User: How does this nanobody sit on its target, a YlxR domain-containing protein from Thermus?

Target: MKHVPIRMCVACRRRRPKGELLRILVTEEGFVIDPSGKRPGRGAYVCPDSPECRSEKRLRRFAGAKARALAEALAAYLGGEDGQGKDLPAG

Starting nanobody: DVQLVESGGGLVQPGGSLRLSCAASGDGIVIIRAGWYRQAPGKQRELVATITAMGSTKYADSVKGRFTISRDNAKNTVYLQMNSLRPEDTAVYYCNARVINPSLRKASYWGQGTLVTVSS

Predicted starting complex, target first:
């Protein structure tokens, strides 16, 4: 029998299989988005498929003063700022 | 500080294959989007392929079906598999990546380039 690790999203507090969540590495300097899930250190988890779980309001209990910066980084990584190359040079 | 290091270029006969790598150095770096570009002598740099954080890809028409962009998040590396190479693919290949740095800010970087020569 294989078991599936369960983790809690720090924003909405729902429990989900670990593989369905995006890992955030917690460091002394702040937070690192860890899509591999393999970086050493203490991890926290957020739902990648729910925009409310990357809002500043929902992240404030977890991230405190860094909640806005974390929300903006998660939105850039997961979200609709993809602009079809607006973030990359034309040539 | 972040550096992108391309590797994998070289001399190859037409019809051959090469795999380019673009490795991002630096602790706490995550790649949002990346692209491969190329510049042939006397020509402007052109976009070859792009890949997003979620794995969506786009290709220049001239390389569709022959080139494949991919990424490995564990290694912070982006790849370009180049098959069925032609003399007109001869160029210096560059990667560009938009990253989130340890301060949770976005930044963009270019690699140094790696030369691909396809000689008939």

Model: All structures and binding effects here are computed, not measured. Numbering is sequential along each chain, not by an antibody scheme.

The binder's V30, I32, A53, I100 and L104 cover a largely nonpolar helical surface spanning target A69 to Y77. Near the target's C-terminus, D87 forms salt bridges with binder R33 and R98, while P89 rests against binder Y37, N96 and W110.

User: Binder A53 in CDR2 lies against target Y77, and N96 in CDR3 against target P89. How does A53→M with N96→F compare with the start?

Model: It is predicted to do far worse, with no reliable binding pose. The larger side chains may crowd their partners, though their effects cannot be separated.

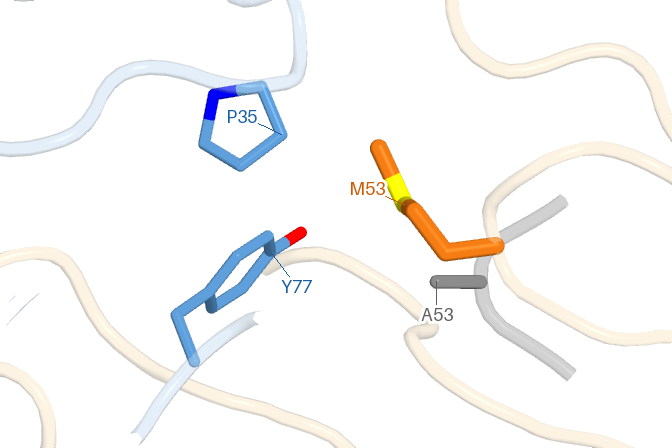
A53→M near target P35 and Y77, with the old side chain gray, the new one orange and target residues blue. Throughout, dashed lines are the polar contacts of just the one model drawn; the text goes by what most predictions agree on, which may be fewer bonds.

User: Binder G28 in CDR1 grazes target V32 and R39. How does G28→S change affinity?

Model: Predicted affinity falls sharply, and the binder's placement becomes uncertain. The loop may need a backbone shape that glycine allows, or lack room for a side chain.

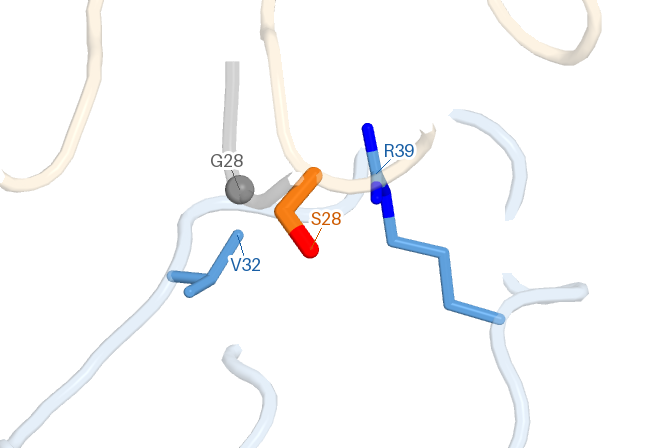
G28→S overlaid on the earlier design's pose, with target V32 and R39.

User: Consider A53→I alone, at the binder's contact with target Y77. Keep, cut or indifferent?

Model: Cut; modelled binding is much worse, and no convincing complex emerges. Together with the methionine variant, this suggests that the space beside Y77 suits a small residue.

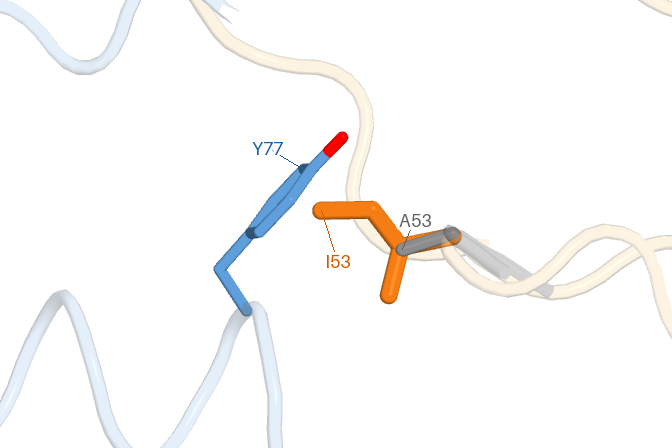
A53→I overlaid on the earlier design's pose, with target Y77.

User: Binder I31 in CDR1 brushes target Y77, while T52 and K58 in CDR2 have no lasting target contact. What happens with I31→L, T52→R and K58→P?

Model: Binding is expected to decrease. L31 still only brushes Y77, and R52 and P58 find no steady partner, but binder R98 loses its packing against target D87. The cost may be indirect, perhaps from proline straining the backbone, although no mutation is isolated.

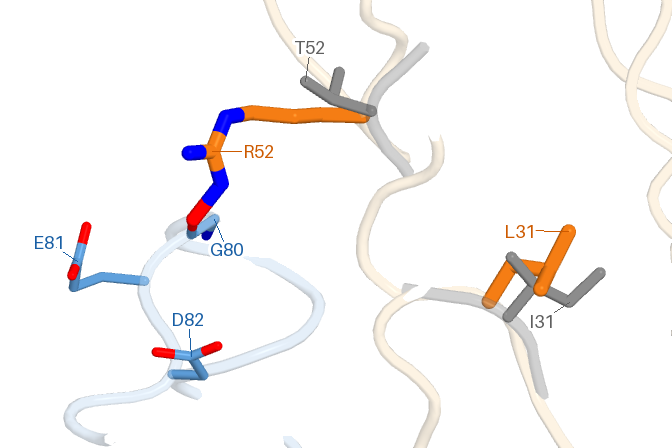
T52→R and I31→L, with target G80, E81 and D82.

User: Binder R33 in CDR1 and R98 in CDR3 pair with target D87, R33 also meets target L88, and I100 in CDR3 touches target A73. Does a variant with R33→K, R98→I and I100→L outperform the best design so far?

Model: No, it is predicted to underperform. K33 keeps the salt bridge and the L88 contact, I98 lies against D87 and L88, and L100 still meets A73. However, position 98 loses its charge, binder I29 its backbone hydrogen bond to target R39, and binder L104 its contact with target A69. Any of these losses could contribute.

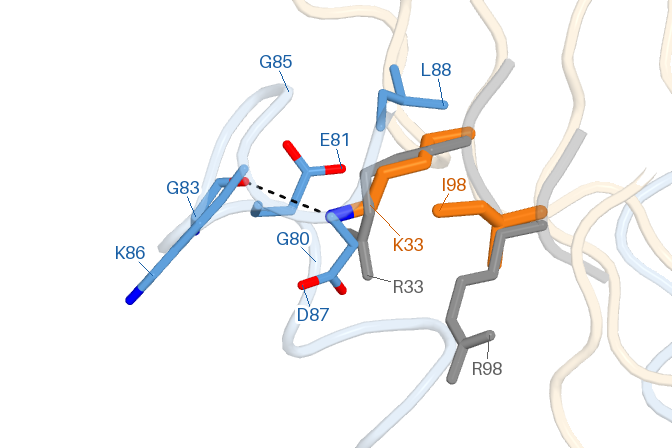
R33→K and R98→I, with target residues including D87 and L88.

User: In the binder's CDR3, I100 sits on target A73, while P102 and S108 skim target F31 and D87, respectively. How do I100→R, P102→Y and S108→K fare together?

Model: They fall far behind in the prediction, leaving no dependable pose. Putting charged arginine on a nonpolar patch is one plausible cause, but the other mutations may matter too.

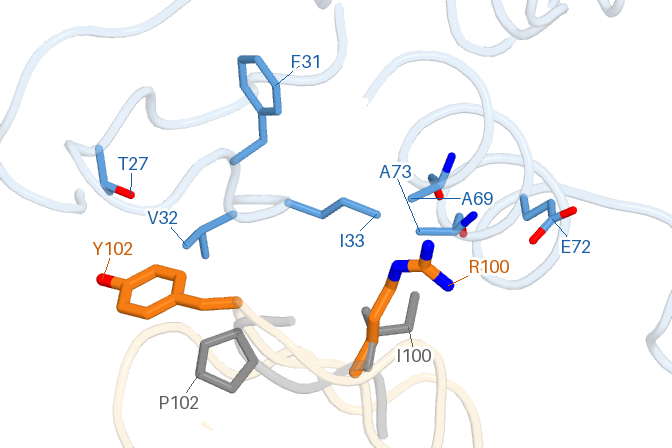
I100→R and P102→Y overlaid on the earlier design's pose, with target residues including F31 and A73.

User: How does P102→A alone, at that glancing contact with target F31, change affinity?

Model: It raises predicted affinity, making this the best design so far. A102 hardly touches F31 either, so contacts do not explain the gain. Removing proline's backbone constraint may let CDR3 settle more comfortably.

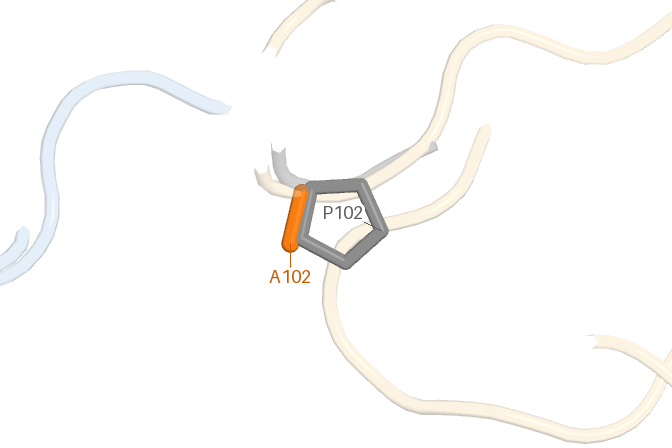
P102→A, with no target residue close enough to be drawn.

User: With A102 carried forward, what is the call on M54→R in CDR2, where methionine lightly touches target L78 and E81?

Model: Indifferent; predicted binding is about level, so the variant is not adopted. The arginine hydrogen-bonds to the backbone of L78 but also approaches the target's own R54. Repulsion between the positive charges may offset the new bond.

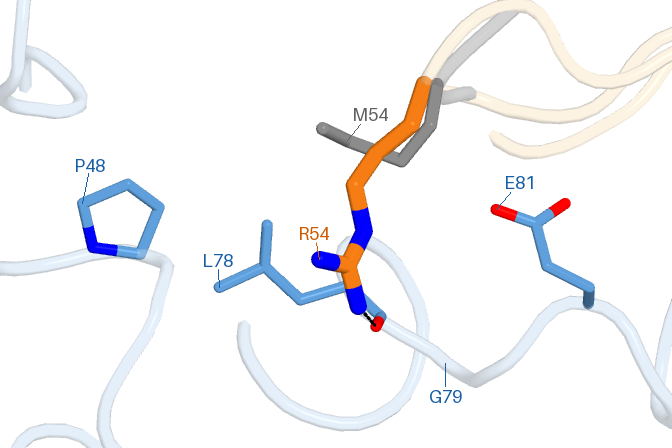
M54→R, with target P48, L78, G79 and E81.

User: Binder S56 in CDR2 just reaches target E81. What happens to binding with S56→H?

Model: It is expected to stay about the same, and serine remains. Histidine makes no persistent target contact, suggesting that the original touch contributes little.

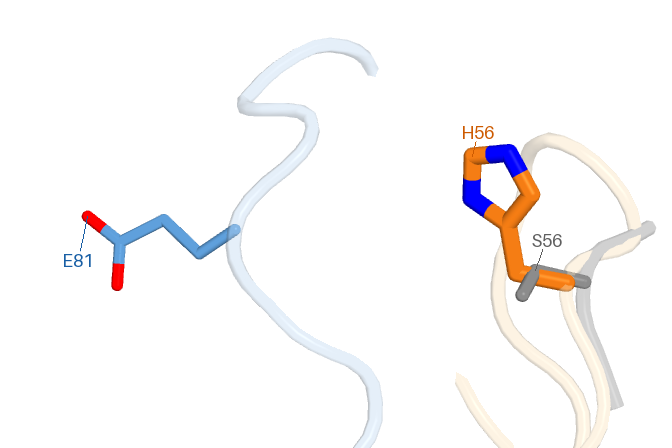
S56→H, with target E81.

User: Binder G28 grazes target V32 and R39, and binder R98 leans on target D87. Does G28→L with R98→V beat the best design so far?

Model: No, it is predicted to be far weaker, without a trustworthy pose. Since G28→S is damaging alone, losing glycine could be enough to explain this, which leaves the valine's effect unclear.

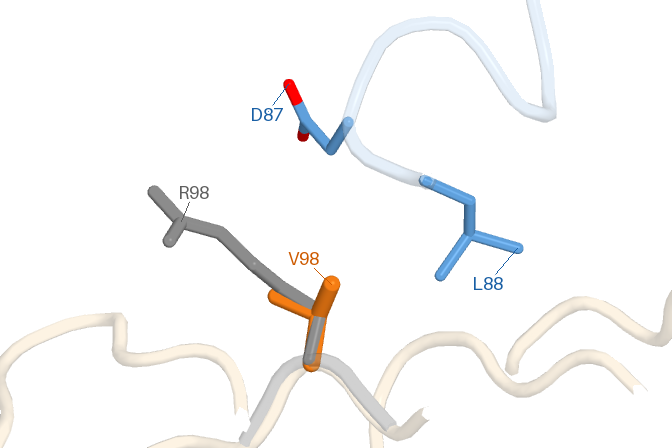
R98→V overlaid on the earlier design's pose, with target D87 and L88.

User: Binder I100 rests on target A73. How does I100→Y compare with the best design so far?

Model: Its computed binding is much poorer, and its placement is unresolved. The aromatic ring and its hydroxyl may be too bulky or too polar for this spot on the helix.

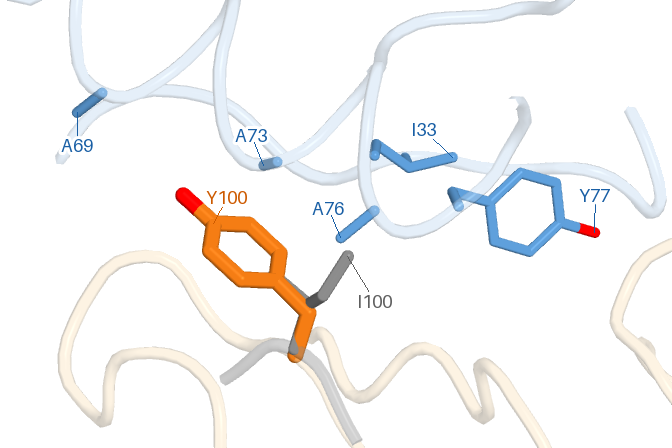
I100→Y overlaid on the earlier design's pose, with target residues including A73, A76 and Y77.

User: Binder I32 in CDR1 contacts target A76, M54 brushes target L78 and E81, and R98 lies against target D87. How do I32→V, M54→R and R98→V change affinity?

Model: They raise predicted affinity, and all three carry forward. Binder V32 now meets target Y77, while V98 keeps contact with D87. Binder R54 again bonds to the L78 backbone, close to target R54. Elsewhere, binder I100 gains contact with Y77, and binder K106 forms a salt bridge with D87.

Removing arginine at 98 may let that lysine pair with the aspartate. Because M54→R is neutral alone, the gain probably involves one or both valines.

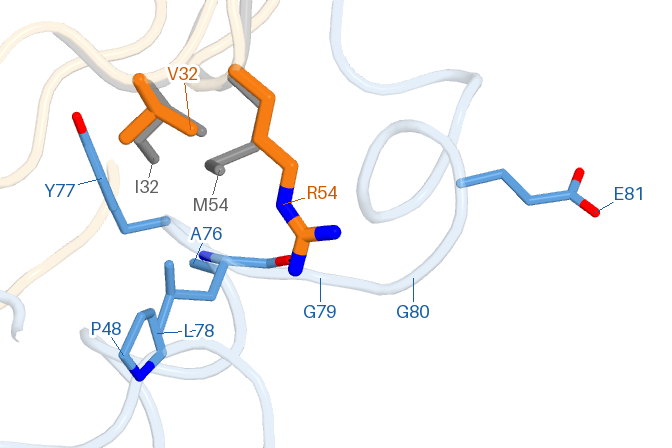
M54→R and I32→V, with target residues including A76, Y77 and L78.

User: In the binder's CDR1, G28 skims target V32 and R39, I31 grazes target Y77, and V32 sits against that tyrosine. Keep or cut G28→T, I31→V and V32→L?

Model: Cut; predicted binding worsens greatly, and no clear pose remains. Losing glycine is again a likely cause, though leucine could also crowd Y77.

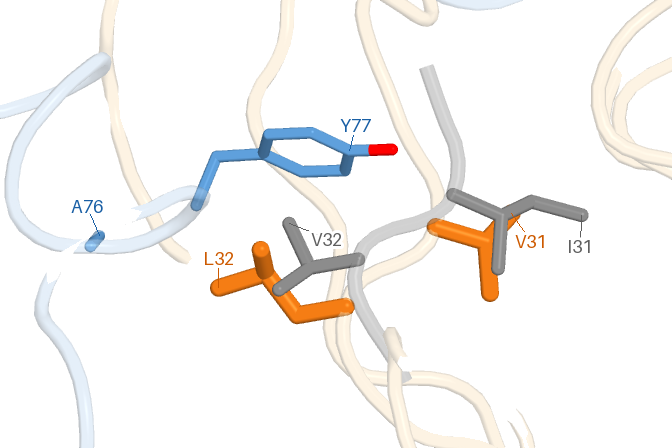
V32→L and I31→V, with target A76 and Y77.

User: Binder V99 and S108 in CDR3 have no stable target contact in the best design so far. What happens with V99→I and S108→N?

Model: Modelled binding increases, and both mutations are kept. N108 hydrogen-bonds to the backbone of target D87, while I99 has no steady target partner. Binder V98 gains contact with target L88, and binder I100 loses contact with target Y77. Asparagine's longer polar side chain plausibly helps by reaching the backbone, but an indirect contribution from I99 is possible.

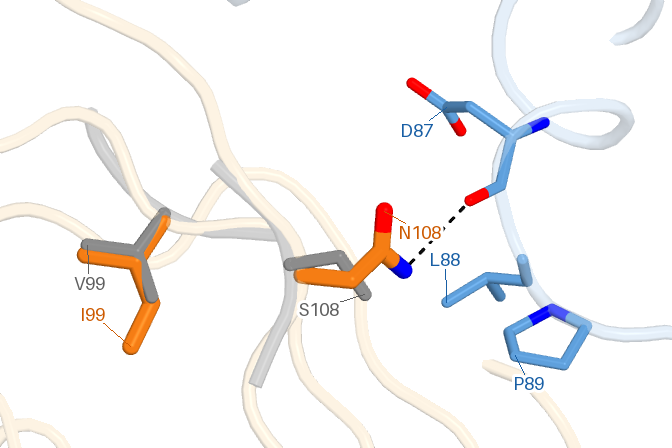
S108→N and V99→I, with target D87, L88 and P89.

User: Binder R33 pairs with target D87, touches target L88 and bonds to the backbone of target A76. Binder A102 brushes target F31, and N108 bonds to the D87 backbone. Do R33→Q, A102→L and N108→M improve on the best design so far?

Model: No, they are predicted to be roughly on par and are not adopted. Q33 hydrogen-bonds to D87 and still touches L88, L102 meets target E29, and M108 lies against target P89. Binder V98 loses its contacts with D87 and L88. The new interactions may roughly balance those lost.

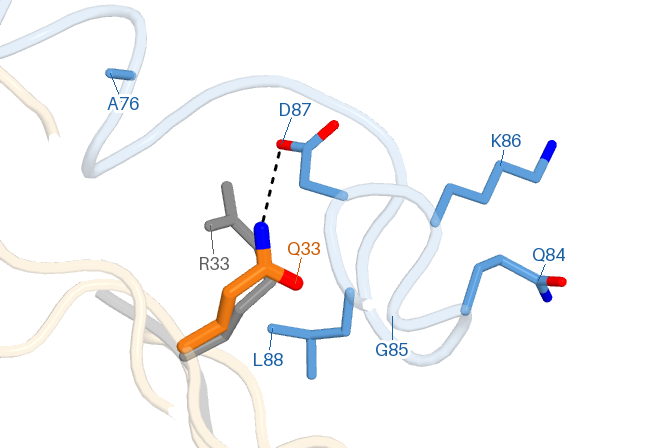
R33→Q, with target residues including A76, D87 and L88.

User: Binder R54 bonds to the target's L78 backbone near target R54, S56 grazes target E81, and N108 bonds to the target's D87 backbone. How do R54→S, S56→A and N108→L compare with the best design so far?

Model: They are predicted to bind far less well, with no credible pose. Leucine cannot make asparagine's side-chain hydrogen bond, and serine probably cannot reach L78. Losing both bonds may be costly, although methionine appears tolerated at each position in other variants, so the cause is uncertain.

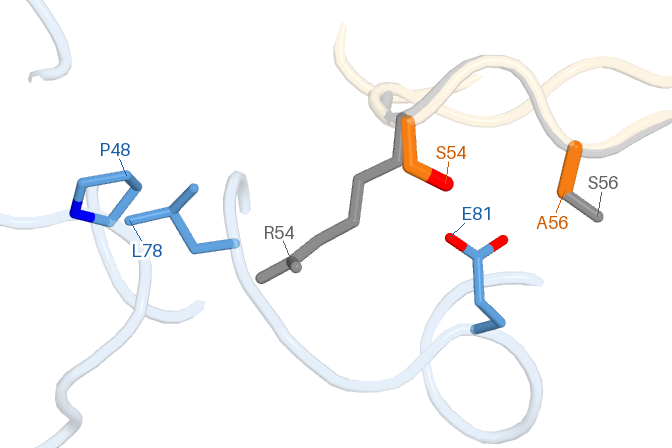
R54→S and S56→A overlaid on the earlier design's pose, with target P48, L78 and E81.

User: Which design is best overall?

Model: The one carrying I32→V, M54→R, R98→V, V99→I, P102→A and S108→N. It is predicted to bind far better than the start, with a confidently modelled interface.

Final nanobody: DVQLVESGGGLVQPGGSLRLSCAASGDGIVIVRAGWYRQAPGKQRELVATITARGSTKYADSVKGRFTISRDNAKNTVYLQMNSLRPEDTAVYYCNAVIINASLRKANYWGQGTLVTVSS

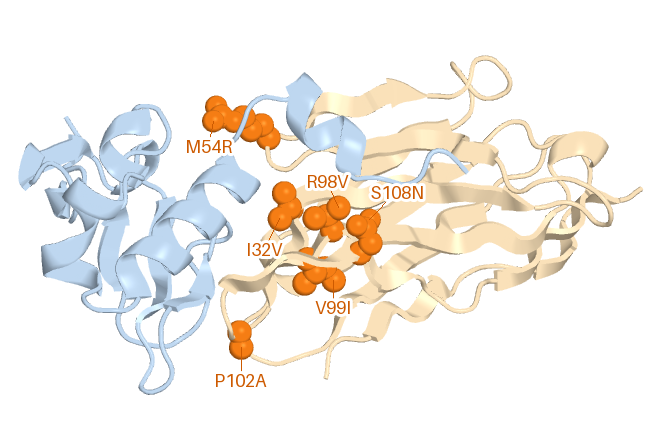
The whole final complex, with the target pale blue, the binder pale orange and side chains that differ from the start as orange spheres.

User: What does this target want from a binder?

Model: The predictions favor small to medium aliphatic side chains on the target's helical surface: binder V30, V32 and A53 against target Y77, and binder I100 and L104 around target A73. Binder I29 adds a backbone hydrogen bond to target R39.

Near the target's C-terminus, they favor a mix of polar bonds and nonpolar packing. Target D87 takes salt bridges from binder R33 and K106 and a backbone hydrogen bond from binder N108, although a combination including Q33 and M108 does about as well. Binder T50 and V98 cover target L88, and the aromatic framework residues Y37 and W110 join N96 around target P89.

Within the binder's loops, the predictions favor glycine at 28 and alanine over proline at 102. They argue against enlarging A53 or placing tyrosine at 100. With less certainty, since these appear only alongside other mutations, they also discourage arginine at 100, phenylalanine at 96 and giving up the hydrogen bonds at 54 and 108 together.